Design review of a nanobody against a gammaproteobacterial ATPase

The starting design was a 121-residue nanobody (VHH), modelled against an ATPase from Gammaproteobacteria, possibly a single domain of it. All structures and binding effects described here came from prediction, and none from a laboratory test.

Target: MRLIFMGSNTLAEGFALLGFETFPNATLETVENVLSELLKKQSKALVFLEDSLTTGSAFLQARSEATGIIITEIPALNKPDSYKPSVEELVEKVLGSAVL

Starting design: QVQLVESGGGSVQAGGSLRLSCAASGVLSGVKFLGWFRQAPGKQREFVAAILVATGDTYYADSVKGRFTITRDNAKNTMYLQMDSLKPEDTAVYYCNAYKKIGGIHSRDYWGQGTQVTVSS

The two are predicted to dock like this:
Amino acid sequence: MRLIFMGSNTLAEGFALLGFETFPNATLETVENVLSELLKKQSKALVFLEDSLTTGSAFLQARSEATGIIITEIPALNKPDSYKPSVEELVEKVLGSAVL
Amino acid sequence: QVQLVESGGGSVQAGGSLRLSCAASGVLSGVKFLGWFRQAPGKQREFVAAILVATGDTYYADSVKGRFTITRDNAKNTMYLQMDSLKPEDTAVYYCNAYKKIGGIHSRDYWGQGTQVTVSS
């Protein structure tokens, strides 16, 4: 199972420390390319996306329950100085949800 | 919380047209995408088309681009899939889908029960 983060550089650093494959400063093209590869290879993955990146044809295809790709949207950090949830906390919340 | 009911499926000759409808009801606030998926016998469910609710932007799978058109009637909470130039490969059960943002990191997909489309050669 691949563990992937695509989003801002700040969050990517935290995910990389937890052993995630990261795509810092990802664009919509980045997301389309990565998700298209996962779909083509029928890969199982847990993918964290910042919410501005949750669109496009590959994203919509990957949301099918039959694909084995679990996608979690992470809210954009509008106020990084006032709110700093740890990446560990975000991952724990999602892994608990994904098991259920 | 979101209920989706498809209609308009049926049988048609290759080259023909069909229009599917999806009536949405329940708590629709937070729905980001409305769309269609399909599942042919022995295959995985695949994406067909979607509308981004906030902008009206449309997205299509490569296999249907140029032949299928997704539209939405906001007043009726109804979504349509116009399917033209149908091919036998389009034969599948078509599912209406709503992708809803629930809050924070949580989202949920809602599915209809499906409508059969059969395209004869």

Residues are numbered sequentially along each chain, not by an antibody scheme. The binder's F33 (CDR1), F37 and F47 (framework), and A50 and Y59 (CDR2) gathered around L60 on a target helix. From CDR3, N97, Y99 and D109 met the target's R63, K101 paired with E73 on a strand, and I105 lay against T72, L90 and K93. The binder's K32 bonded to the target's T54 and E73. Each mutant was made from the best design so far, called the reference, and compared with it.

Mutant 1. Y99->H was worth a look, because it improved predicted binding. The CDR3 tyrosine had rested against the target's F59 and R63. Histidine gave up F59, stayed against R63 and hydrogen-bonded to both R63 and E73, while the binder's K32 gained a salt bridge to D51. A side chain able to donate and accept hydrogen bonds probably suited this spot between opposite charges. The mutant became the reference.

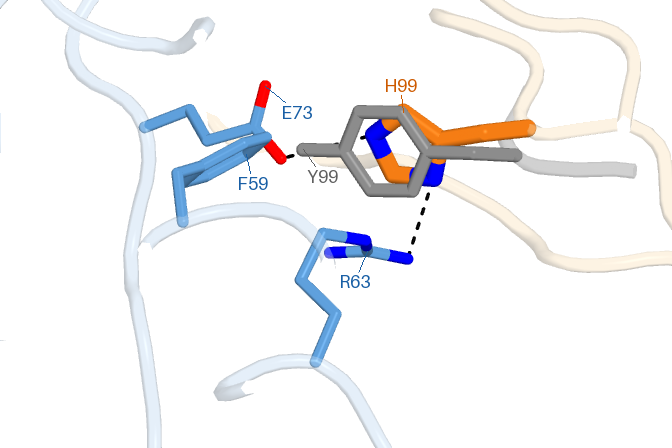
Y99->H beside target F59, R63 and E73, with the old side chain gray, the new one orange and target residues blue. These views use one predicted model apiece and draw its polar contacts as dashes; only those that persist from model to model count as bonds in the text.

Mutant 2. As long as Y59->F, I105->L and D109->S were included together, the binder was predicted to fall far short of the reference. The original residues had supplied a hydrogen bond to the target's T55, packing against T72 and K93, and a salt bridge to R63, respectively. The mutant could not be placed reliably on the target, so its contacts offered no explanation. It was dropped.

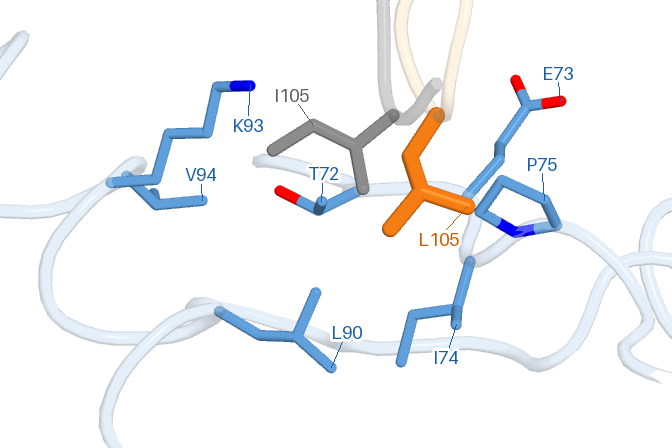
I105->L, laid onto the reference's pose, near target T72, L90 and K93.

Mutant 3. Y59->F alone: predicted binding held steady. Removing the hydroxyl from this CDR2 residue cost the hydrogen bond to the target's T55, but the ring still covered G56 and L60. That bond appeared dispensable, and this change by itself did not account for mutant 2. The reference stayed.

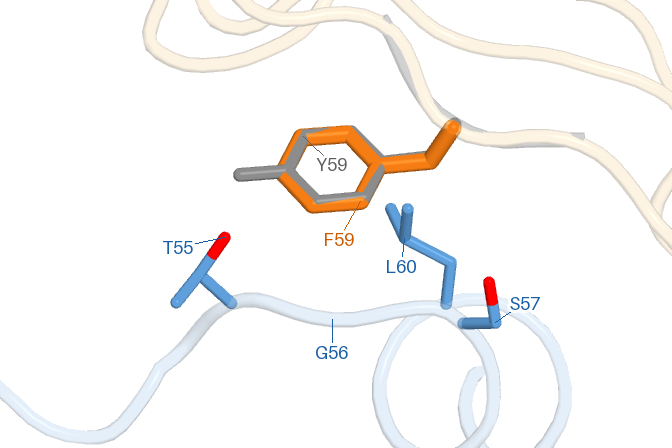
Y59->F with target T55, G56, S57 and L60.

Mutant 4. When S29->G, G104->P and S107->T were applied, computed binding stayed about flat. Position 29 in CDR1 had no lasting target contact with either residue. In CDR3, 104 only grazed the target's E73 and P75, and 107 only E73, before and after. A salt bridge to E73 passed from the binder's K101 to K32, and hydrogen bonds to T55 and the T54 backbone lapsed. These peripheral changes were tolerated but not kept.

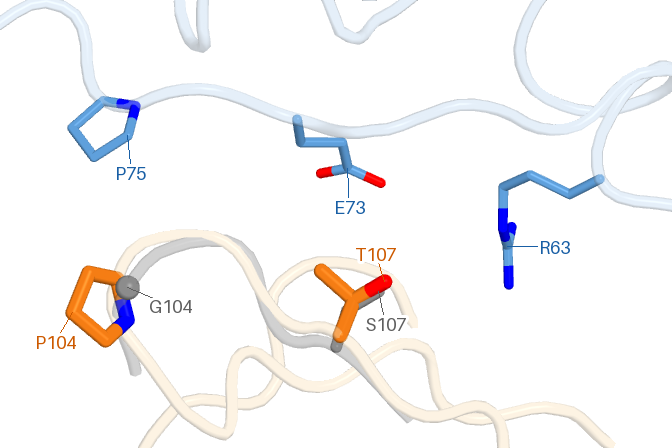
G104->P and S107->T near target R63, E73 and P75.

Mutant 5. All told, the mutant with F33->I, G104->F and S107->N was predicted to bind more weakly. F33 had spanned the target's T55, F59 and L60, whereas isoleucine reached only L60, and the neighbouring K32 lost its hydrogen bonds to T54. F104 found new packing on P75, L77 and P85, while N107 remained marginal. The added CDR3 contact may have failed to repay the CDR1 losses, though the changes were not separated. None was kept.

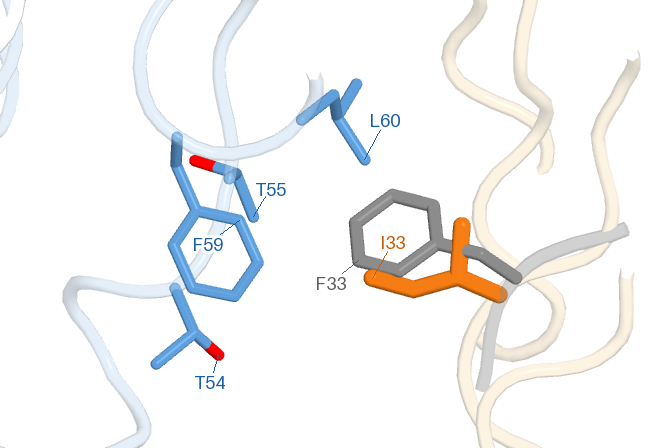
F33->I with target T54, T55, F59 and L60.

Mutant 6. Following F33->L, predicted binding was reduced. Like isoleucine, leucine held the target's L60 but lost T55 and F59, and the binder's K32 let go of the T54 backbone. This single change suggested that hydrophobicity was not enough here, and that the broad aromatic ring was needed to reach across from helix to loop. F33 was retained.

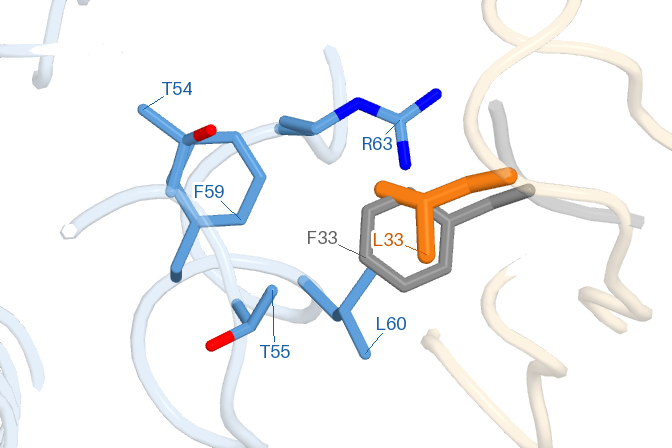
F33->L among target T54, T55, F59, L60 and R63.

Mutant 7. L52->I merited a look, as it impaired modelled binding. Both residues merely brushed the target's T55 from CDR2, so direct contacts did not explain the loss. The binder's F33, however, left T55 and picked up R63. Branching close to the backbone at 52 may have displaced that ring. The change was discarded.

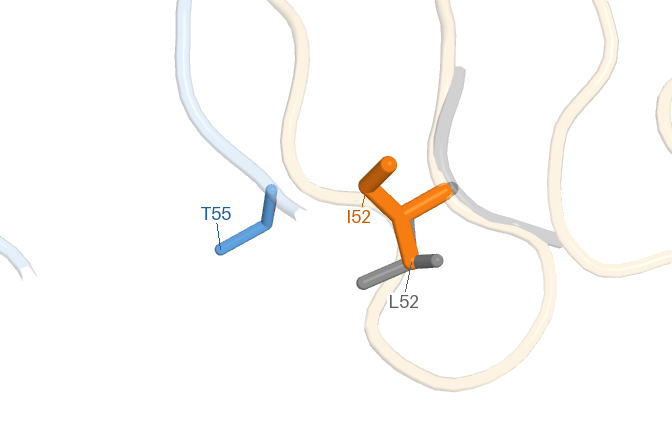
L52->I beside target T55.

Mutant 8. With K101->Q, G104->R and I105->V in place, the binder was expected to underperform the reference by a wide margin. K101 had formed salt bridges with the target's D51 and E73, while neutral glutamine scarcely reached E73. R104 lay against Y83, and the shorter V105 kept K93 but lost T72. The binder's K32 also switched from D51 to E73. Removing a positive charge from this acidic patch was a plausible cause, but was not tested alone. The reference stayed.

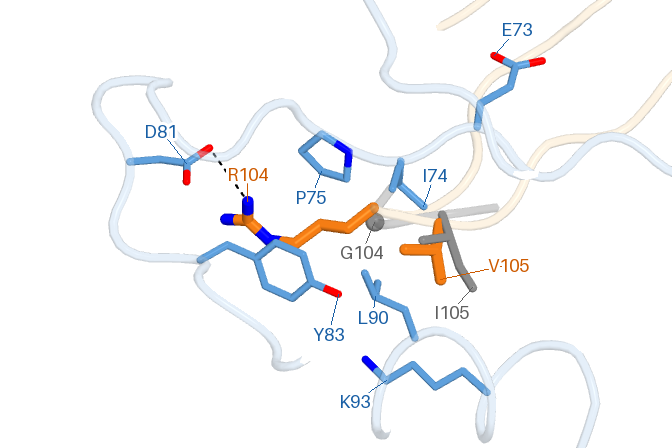
I105->V and G104->R near target E73, P75, Y83, L90 and K93.

Mutant 9. F33->L, H99->Y and H106->N: predicted binding deteriorated sharply. L33 again touched only the target's L60. Y99 lay against R63 and hydrogen-bonded to E73, but lacked histidine's bond to R63, and position 106 in CDR3 stayed off the target. The binder's K32 lost D51 and the T54 backbone. The set combined a change already unfavorable alone with the reversal of an earlier gain, which probably explained much of the drop. It was set aside.

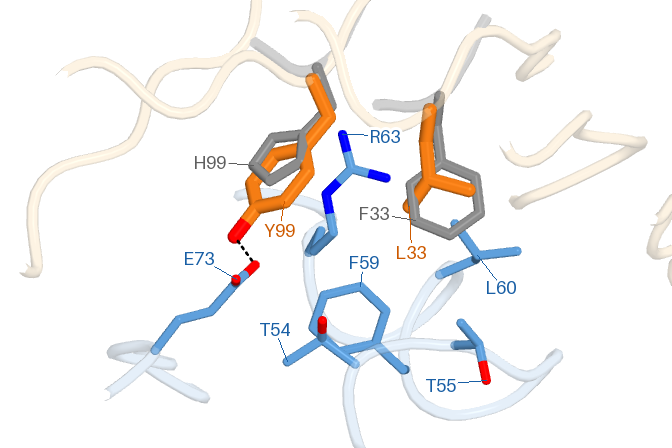
F33->L and H99->Y with target T55, F59, L60, R63 and E73.

Mutant 10. When R108->E was applied, predicted binding stayed essentially level. Neither residue at this CDR3 position made lasting contact with the target, which was probably why even a charge reversal went unnoticed. It was not carried forward.

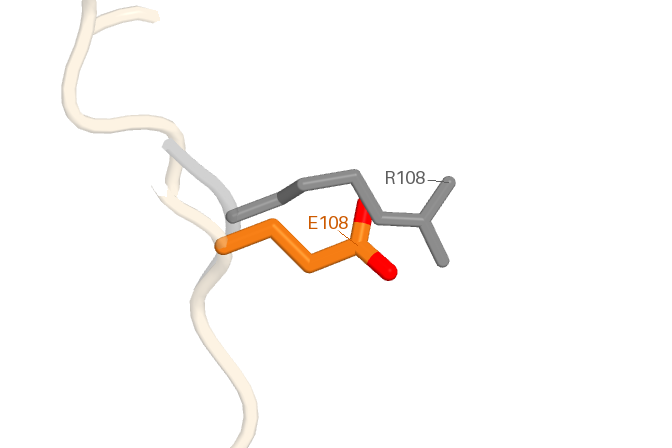
R108->E, with no target residue close enough to be drawn.

Mutant 11. All told, the N97->Y mutant bound more strongly in the model. In the reference, N97 at the base of CDR3 no longer held the target's R63, whereas tyrosine packed against it. Aromatic rings pair well with arginine's flat, charged end, a likely source of the gain. The binder's D109 also settled against R63 and S107 gained a hydrogen bond to E73, while H99 released R63. This became the reference.

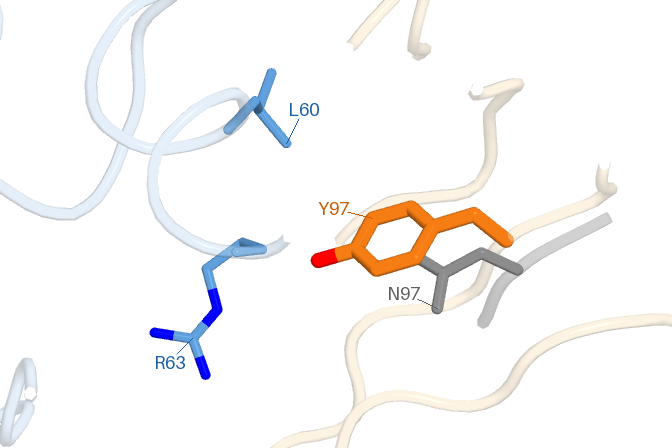
N97->Y beside target L60 and R63.

Mutant 12. Following Y59->T, computed binding was practically unaltered. Threonine lost the bond to the target's T55 and the contact with G56, but touched S57 and kept L60. The backbone of the binder's R45 gained a hydrogen bond to Q61. Position 59 seemed not to need a ring, at least while L60 remained covered. The reference stayed.

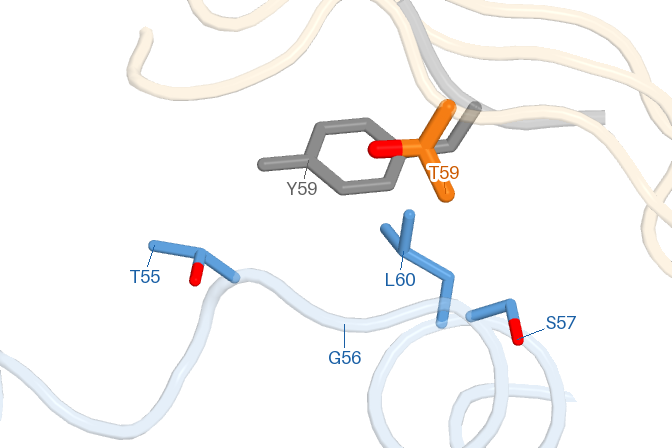
Y59->T with target T55, G56, S57 and L60.

Mutant 13. The combination of L52->E, Y59->V and K101->R deserved a look, because it improved predicted binding. Position 52 had no stable target contact before or after. V59 gave up the bond to T55 and fitted against G56, S57 and L60. R101 lost lysine's salt bridge to D51, but kept the one to E73 and added a hydrogen bond to its backbone. Elsewhere, the binder's R45 gained the Q61 bond, while F33 left F59 and A50 left L60. The fuller grip on E73 or the compact valine may have helped, but no change was isolated. All three entered the new reference.

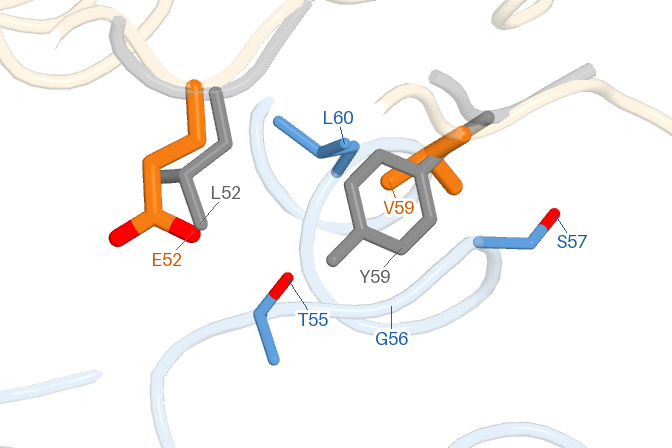
Y59->V and L52->E near target T55, G56, S57 and L60.

Mutant 14. As long as H99->Y was the only change, the binder was predicted to track the reference closely. Tyrosine preserved histidine's hydrogen bond to the target's E73 and added packing on F59 and R63, while the binder's R101 traded its E73 backbone bond for a salt bridge to D51. Histidine's earlier advantage thus seemed to depend on context: here both residues reached E73, which the starting tyrosine had not. H99 stayed.

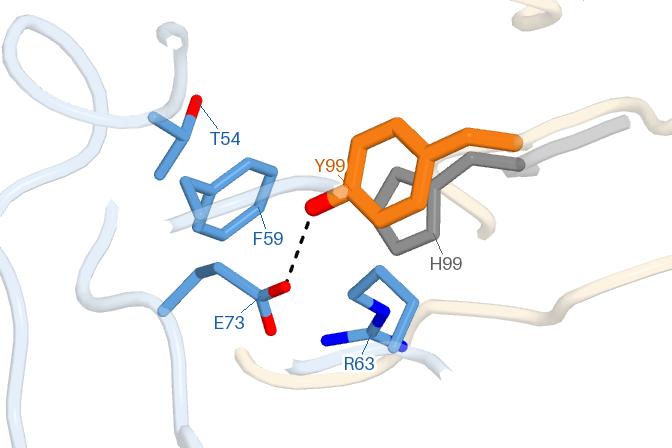
H99->Y with target T54, F59, R63 and E73.

Mutant 15. H99->R: modelled binding deteriorated greatly. Arginine replaced the hydrogen bond to the target's E73 with a salt bridge, but brought its positive charge close to R63. The binder's R101 lost its packing and backbone bond at E73, and D109 its packing on R63. Repulsion and crowding probably outweighed the new ion pair, at a position that had accepted uncharged rings. The change was rejected.

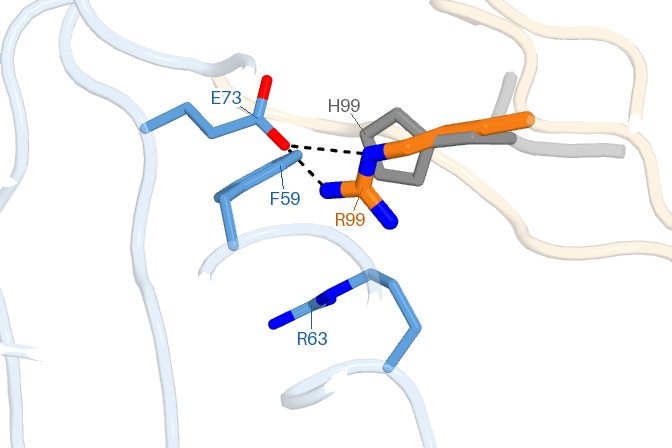
H99->R among target F59, R63 and E73.

Mutant 16. When Y97->G, S107->T and D109->E were applied, predicted binding went down. Glycine left no side chain to cover the target's R63. T107 bonded to R63 in place of E73, and E109 kept the salt bridge to R63 without aspartate's packing. The binder's framework also loosened, with F37 losing L60, Q44 losing A66 and R45 losing its bond to S64. Removing the ring was a likely contributor, given mutant 11, but the effects could not be apportioned. The reference stayed.

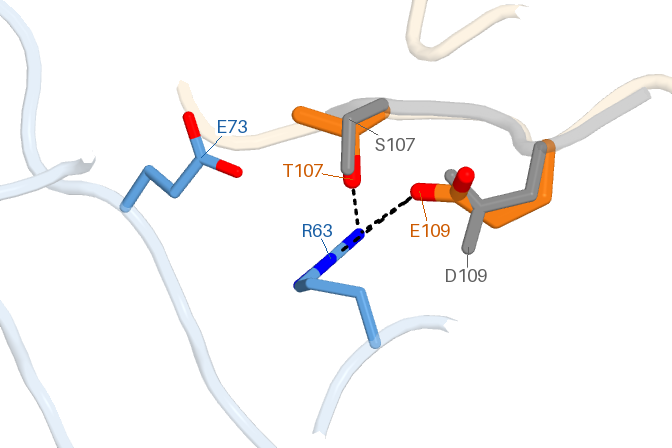
S107->T and D109->E beside target R63 and E73.

Mutant 17. All told, the mutant carrying Y97->N, H99->Y and R101->K was predicted to bind far more weakly. N97 lost the target's R63, while Y99 packed on it and kept the hydrogen bond to E73. K101 paired with D51 and E73 but missed the E73 backbone. The framework again lost its A66 contact and S64 bond, and the binder's I105 left K93. Since H99->Y alone had been neutral, suspicion fell on 97 and 101, or on the combination. It was not kept.

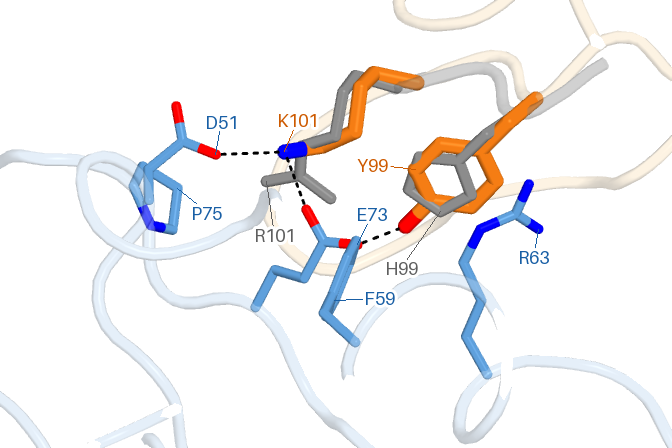
H99->Y and R101->K with target D51, F59, R63, E73 and P75.

The best design was mutant 13, which carried L52->E, Y59->V, N97->Y, Y99->H and K101->R. It had a confidently modelled interface and was predicted to bind far better than the start.

Final design: QVQLVESGGGSVQAGGSLRLSCAASGVLSGVKFLGWFRQAPGKQREFVAAIEVATGDTVYADSVKGRFTITRDNAKNTMYLQMDSLKPEDTAVYYCYAHKRIGGIHSRDYWGQGTQVTVSS

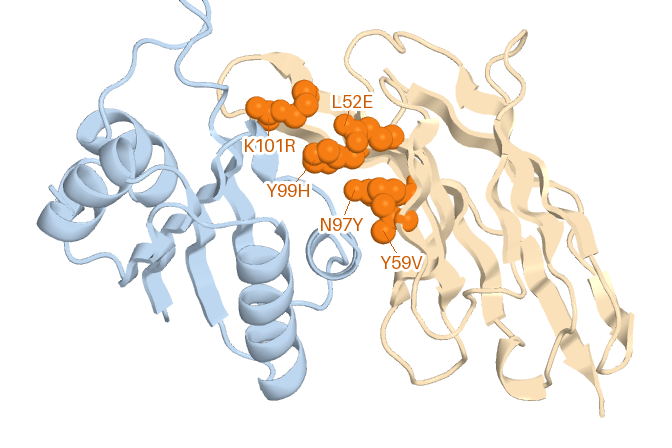
The whole final complex, with the target pale blue, the binder pale orange and side chains that differ from the start as orange spheres.

The predictions favored covering the target's L60 and its surroundings with hydrophobic side chains, notably phenylalanine at binder position 33. F37 and F47 contributed too, as did K32 at the target's T54, though none of these was varied. Position 59 accepted a ring or a small branched residue. For the target's R63, the predictions favored tyrosine at 97, with an acidic partner at 109 present in every reference. For E73, they favored an uncharged hydrogen-bonding ring at 99 and a positive residue at 101, arginine in the best design. I105 extended the interface to T72 and K93, although 101, 105 and 109 were changed only in combinations. The clearest things to avoid, on these predictions, were an aliphatic residue at 33, isoleucine at 52 and arginine at 99 beside the target's R63.